Mutations in a minibinder against a Bacteroidales JAB domain-containing protein

The target is a JAB domain-containing protein from Bacteroidales.

Target sequence: MGRKYKQRQRKKHCLDRGETHQWRCNRTSTIDYKQLKVEIKESALQKLQKVRQTNGSEVGGVFTGSEIGTDNYRIGKISDPCIVFNSSSKYGCTRDATLANIFIQQDYETSNHSRYYLGEWHTHPEENPTPSLTDIASIRDVYSKSDLVINGVFLIIIGIKSNYYGYYDGENLHKIDVVLC

Starting binder sequence: MKARLIIEGVSAEEALRLLRRYLPGIEMTAKDKSGRAIVFVPIRSDEDNRRLREALRRLREEGYKVIVINPLT

Here is the predicted structure of the unmutated complex.
Amino acid sequence: MGRKYKQRQRKKHCLDRGETHQWRCNRTSTIDYKQLKVEIKESALQKLQKVRQTNGSEVGGVFTGSEIGTDNYRIGKISDPCIVFNSSSKYGCTRDATLANIFIQQDYETSNHSRYYLGEWHTHPEENPTPSLTDIASIRDVYSKSDLVINGVFLIIIGIKSNYYGYYDGENLHKIDVVLC
Amino acid sequence: MKARLIIEGVSAEEALRLLRRYLPGIEMTAKDKSGRAIVFVPIRSDEDNRRLREALRRLREEGYKVIVINPLT
């Protein structure tokens, strides 16, 4: 469950029944992040662990996935690094849109049209990463310039011991939980 | 460059009719593939890109499932 901290307290109270909203076919205008559930395929999680930062230089790329229910997403595939040549330093890198779009198009086909662009990943050298101001500015820029299916952008920051998972809703970047499926 | 769009549940001809409603004067092409329409929209300027984003928003509000498979700039 993407929002587990309420469950540690007590039984969840009645949540919005997304079925009524589903048949409206207007999913790109609003997502209730409090209802958001996100899972990740084991192969995708293993890929995140393989792309970790070396020599202090940041790398980054994109990832794809599917809506598997109302406010319920599955992260399915992680790209190789998609960075502009010579743009990597210990403070950041520039994601190459041409390389990223090639991955997105290929994955749409190989997934039998079930996966599409969900967000950005990059590496941090610390054990338990949190987004920097630069990271927040970058995800905001992606949101404003990209045509998004879900009117939001997911963010993964890969650290040595843990990953940060976030969702940018157009106003704020929210920390979320992601569970292995 | 060309944006590549998928519109589910419509023919190529219907997809072009839908898109021309919001993108007059843009020479688009489309083809049918497995119950979907694949549309190629030429993007020659930032203004073209803004017009496309608005068109897709409008079509999604009407209930069409539209996916851009090269969404990044």

All structures and binding effects described here are computed predictions rather than measurements.

The first variant carries K33→D, in the binder's second strand, and predicted binding is essentially unchanged. K33 forms a salt bridge with target E109, whereas aspartate finds no lasting partner, and binder R4 also loses its hydrogen bond to target Q105. Both links therefore seem dispensable. The starting design remains the parent, on which new mutations are made.

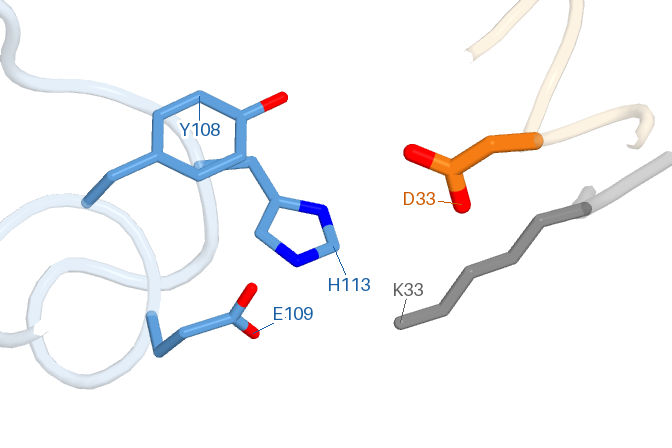
K33→D near target Y108, E109 and H113, with the old side chain in gray, the new one in orange and target residues in blue. In every panel, a dashed line is a polar contact in that particular model; the text goes by what most predictions agree on, which may be fewer bonds.

P71→H, in the binder's C-terminal loop, reduces predicted binding and is dropped. Proline rests against target I104 and Y117 while its backbone hydrogen-bonds to that of target D147. The histidine variant cannot be placed reliably, but proline's compact, rigid ring plausibly both fits this hydrophobic patch and positions the backbone.

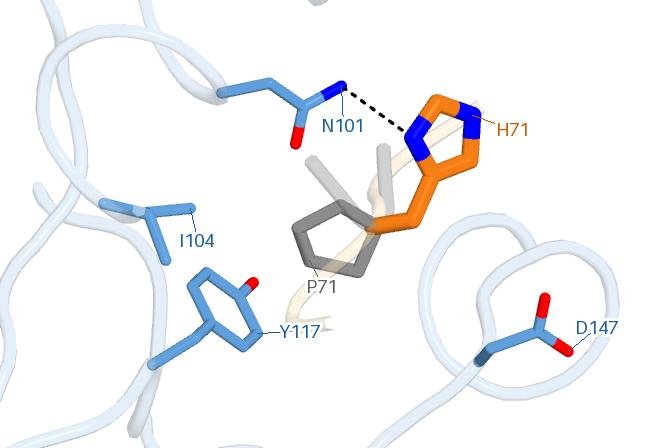
P71→H with target N101, I104, Y117 and D147.

With I69→L, in the same loop, predicted binding is improved. Both isomers lie against target Q105 and Y108, and binder R53 gains contact with target D147. Leucine branches farther from the backbone, which may suit this surface better. This variant becomes the parent.

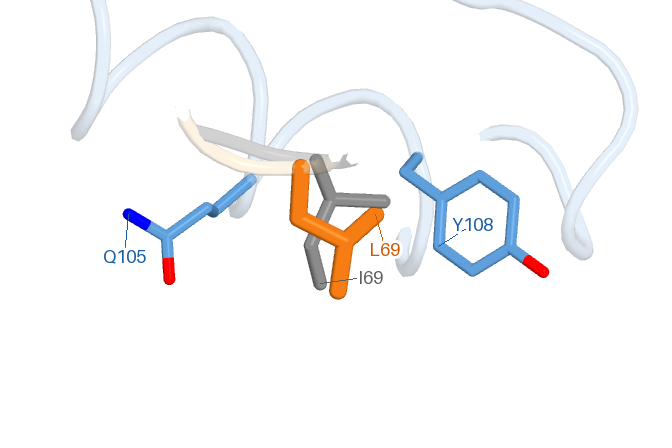
I69→L with target Q105 and Y108.

R53→K/L69→I/N70→F/L72→Y, spanning the second helix and the C-terminal loop, is predicted to be severely damaging. In the parent, R53 hydrogen-bonds to the target backbone at S144 and K145, L69 and N70 meet the target helix bearing N101 and Y108, and L72 nestles against target R95, I104 and Y117. The variant yields no trustworthy bound structure and is discarded. The added rings may crowd the loop, but no single mutation can be blamed.

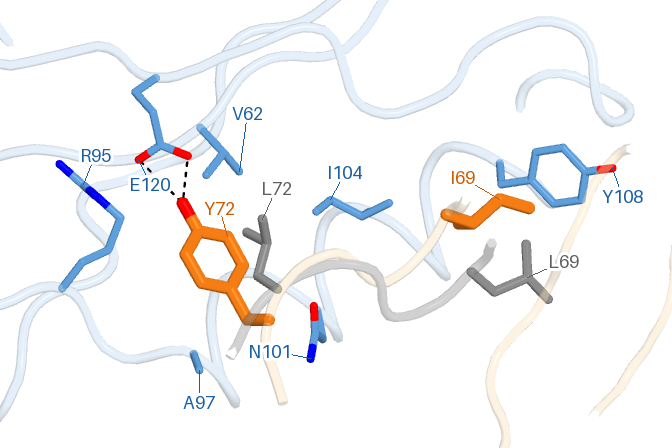
L72→Y and L69→I with target residues including R95, N101, I104 and Y108.

R4→I, in the first strand, is predicted to be tolerated. A hydrogen bond to target Q105 gives way to a glancing contact, while binder I67 and L69 lose their packing against target Y108 and Q105, respectively. Again the bond to Q105 appears to matter little. The parent is retained.

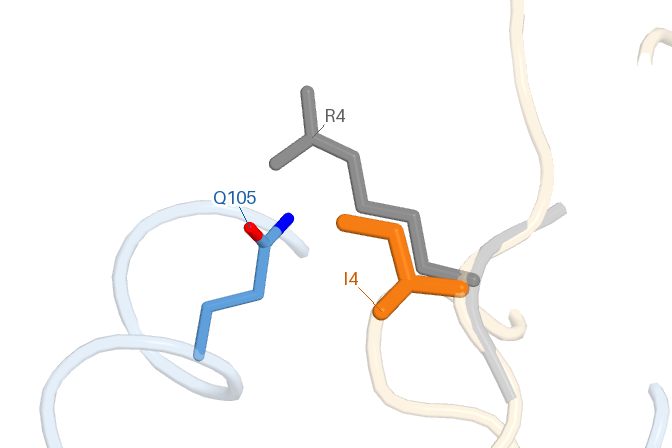
R4→I beside target Q105.

Farther along that strand, E8→R is predicted to be advantageous and is carried forward. Glutamate only grazes target Y108, whereas the longer arginine donates a hydrogen bond to the backbone of target H113. Binder L52 and R53 also gain packing against target D147 and S146, and binder K65 forms a salt bridge with target E67, so the benefit may be partly indirect.

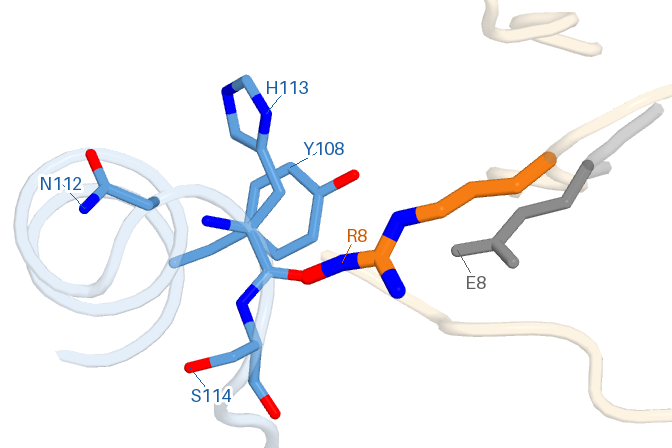
E8→R with target Y108, N112, H113 and S114.

K2→E/R4→I/I6→V/L52→K, in the first strand and second helix, improves predicted binding and gives the next parent. The strand contacts hardly change: position 2 stays free, position 4 brushes target Q105, and position 6 still meets target Y108. K52 replaces leucine's packing against target D147 with a salt bridge. Binder R53 now pairs with that carboxylate too, and binder I67 reaches target V149, although R8 loses its bond to target H113. Charge pairing around D147 is a likely explanation, but L52→K is not tested alone.

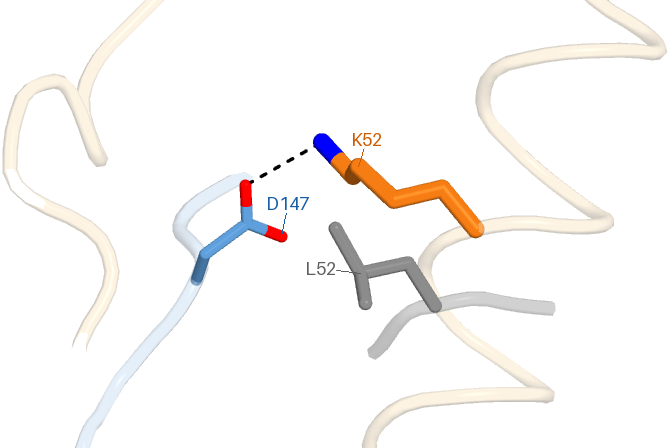
L52→K beside target D147.

For K33→S, in the second strand, predicted binding is improved, and serine joins the parent. Neither this parent's lysine nor the serine holds a steady contact with the target. The binder shifts its position, but local contacts do not explain the gain.

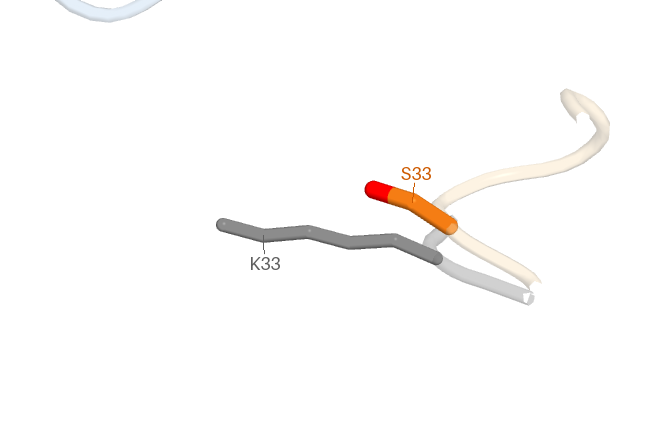
K33→S, with the old binder laid onto the new pose and no target residue close enough to draw.

The first-strand reversion R8→E leaves predicted binding about unchanged. By now R8 has no stable partner, and glutamate merely skims target Y108. A mutation's value can evidently fade as the surrounding interface changes. The parent keeps R8.

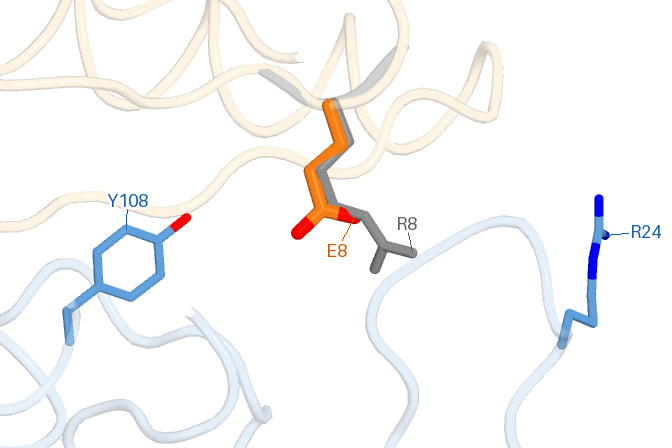
R8→E with target R24 and Y108.

S34→Y/R57→K/R60→S/P71→L alters two loops and the second helix, and predicted binding is greatly reduced. Y34 gains contact with target H113 and position 57 stays unengaged, but S60 loses arginine's hydrogen bond to the backbone of target L148. L71 still touches target I104 and Y117, yet its backbone bonds to target N101 instead of D147, and the binder moves. Losing these backbone anchors may be the cost, though the mutations cannot be separated. None is kept.

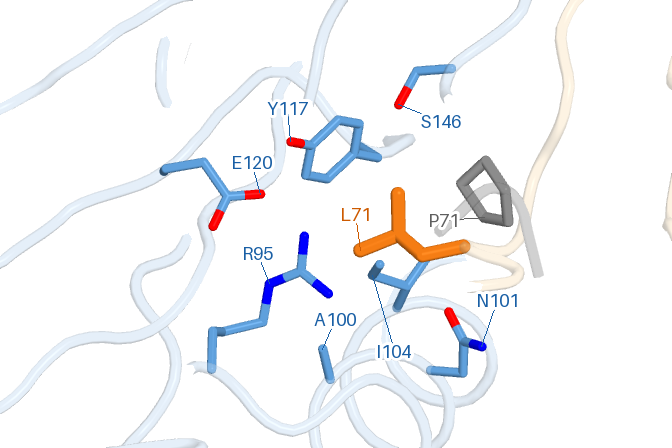
P71→L with target residues including N101, I104 and Y117.

P71→D, in the C-terminal loop, is predicted to be strongly damaging and is set aside. No dependable bound structure emerges to compare with proline's contacts at target I104, Y117 and D147. Presumably a carboxylate is poorly suited to a hydrophobic patch beside another aspartate, and the loop also gives up proline's rigidity.

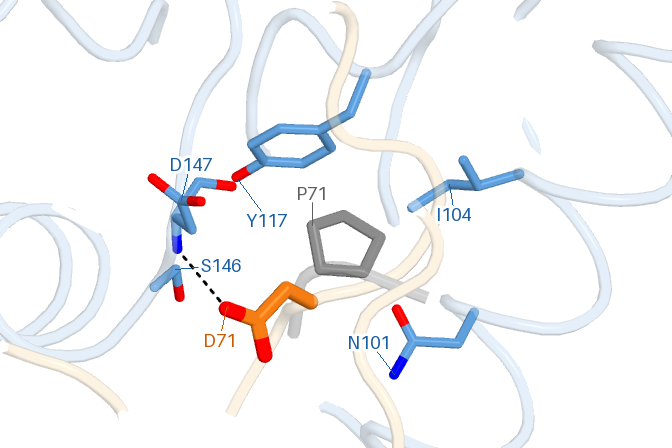
P71→D with target N101, I104, Y117, S146 and D147.

With V6→G/R57→K/E61→R/L69→S, predicted binding is sharply reduced, so the parent stands. Helix positions 57 and 61 have no steady partners before or after. Strand residue V6 and loop residue L69 both cover target Y108, but glycine scarcely reaches it and serine instead hydrogen-bonds to target Q105. The binder shifts, and its R36 loses a hydrogen bond to Y108. Uncovering this ring probably outweighs the new polar contact.

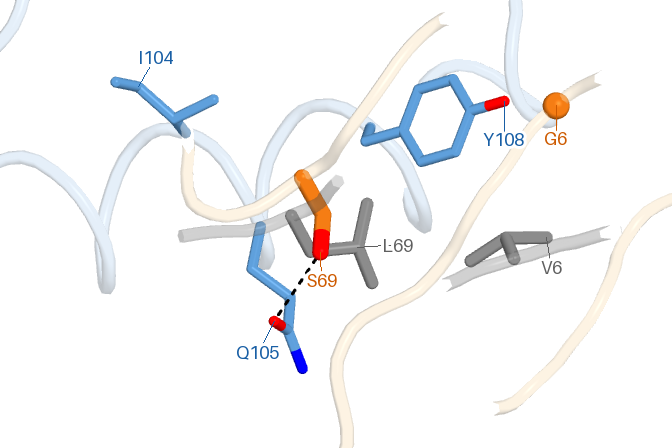
L69→S and V6→G with target I104, Q105 and Y108.

In the fourth strand, V68→K greatly reduces predicted binding and is not adopted. Lysine keeps valine's contact with target D147 and adds a salt bridge, while binder R36 loses its bond to target Y108. With binder K52 and R53 already at D147, another positive charge may bring more crowding and repulsion than attraction. Valine is also the better strand former.

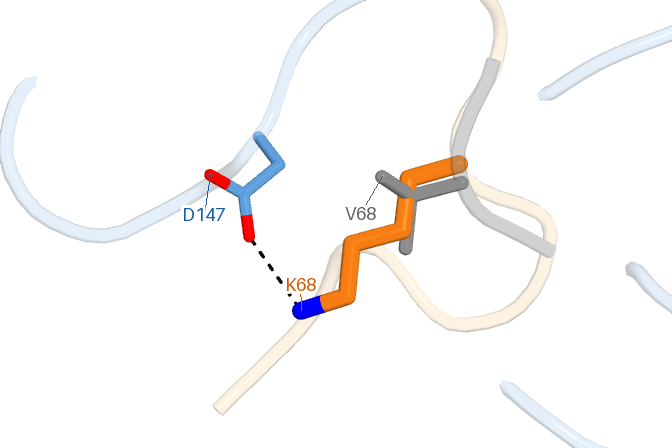
V68→K beside target D147.

V6→F, in the first strand, is predicted to be highly damaging, and valine stays. Both side chains lie against target Y108, but with phenylalanine the bond from binder R36 to that tyrosine disappears. The bulky ring may disturb a closely fitted group of side chains.

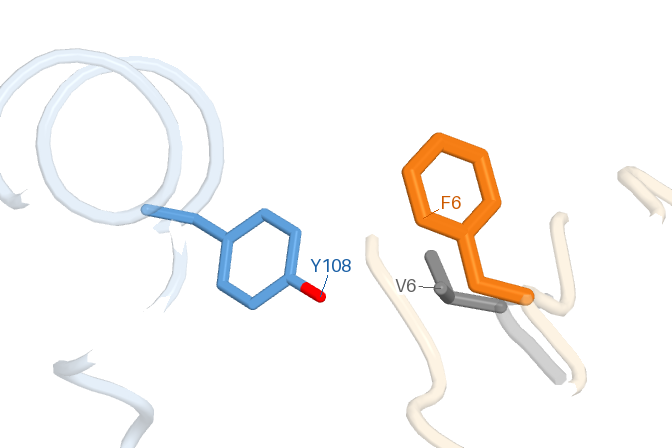
V6→F beside target Y108.

R36→I/R53→M/R57→M/E61→D, in the third strand and second helix, reduces predicted binding and is not carried forward. I36 contacts target Y108 and H113 but cannot supply arginine's hydrogen bond. M53 only brushes target S144, S146 and D147, where arginine bonds to backbone and carboxylate. M57 remains unengaged, and D61 lightly touches target Q9 and R24. The lost polar bonds at positions 36 and 53 are the likeliest cause, although neither is isolated.

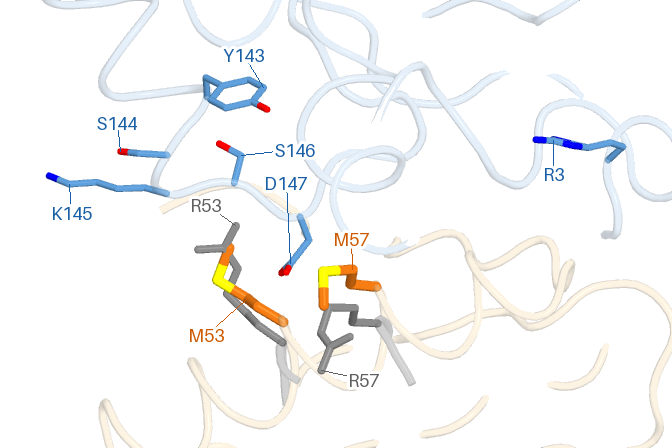
R53→M and R57→M with target R3 and Y143 through D147.

L72→Y, in the C-terminal loop, leaves predicted binding much reduced, and the parent keeps leucine. Leucine sits against target R95, I104 and Y117. Tyrosine gives up I104, reaches target V62, A97, A100 and V142, and hydrogen-bonds to target E120. The binder also shifts, and its R36 loses the bond to target Y108. Accommodating the ring seems to compromise the wider fit despite the added contacts.

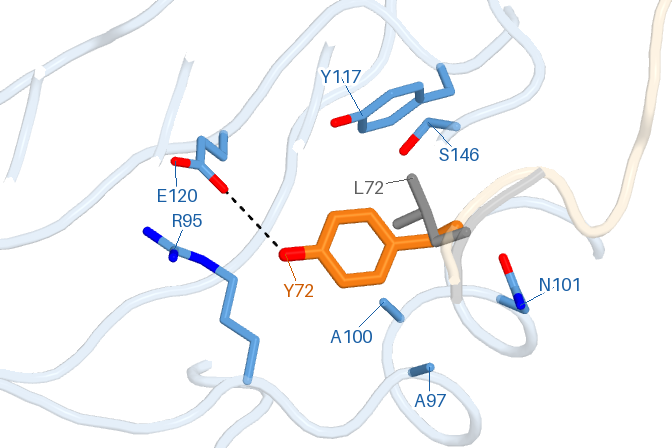
L72→Y with target residues including R95, A97, A100, Y117 and E120.

The best design overall carries K2→E/R4→I/I6→V/E8→R/K33→S/L52→K/I69→L. Its predicted binding is greatly improved over the start, and its interface is modelled with confidence.

Final binder sequence: MEAILVIRGVSAEEALRLLRRYLPGIEMTAKDSSGRAIVFVPIRSDEDNRRKREALRRLREEGYKVIVLNPLT

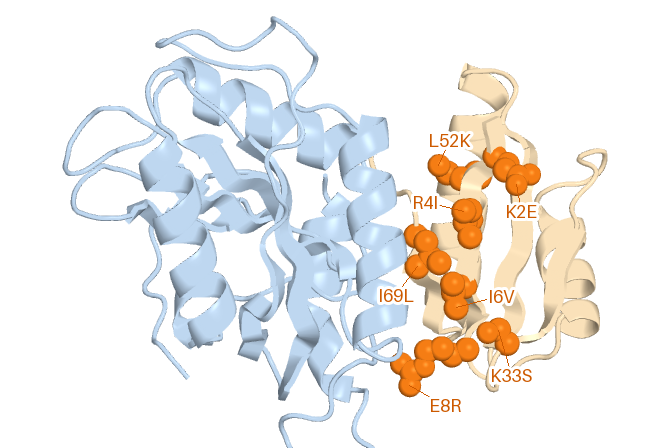
The final complex, with the target in pale blue, the binder in pale orange and side chains that differ from the start as orange spheres.

The predictions favor a binder that places P71 and L72 against target I104 and Y117, with their backbones hydrogen-bonded to target D147 and N101. Around target Y108 they favor moderately sized aliphatic side chains, namely binder V6, I67 and L69, together with a hydrogen bond from R36, which is lost in many of the damaging variants. Along target S144 to L148, they favor positive K52 and R53 paired with D147, nonpolar L56 and V68 alongside, and arginines at binder positions 53 and 60 to bond with the target backbone. Serine is preferred to lysine at binder position 33, for reasons the contacts leave open.

The predictions disfavor replacing binder P71, putting aromatic bulk at positions 6 or 72, and adding lysine at 68. Less directly, the combined mutations argue against shrinking positions 6 and 69 or making 36 and 53 nonpolar. An extra contact appears worthwhile only when the rest of the interface still fits.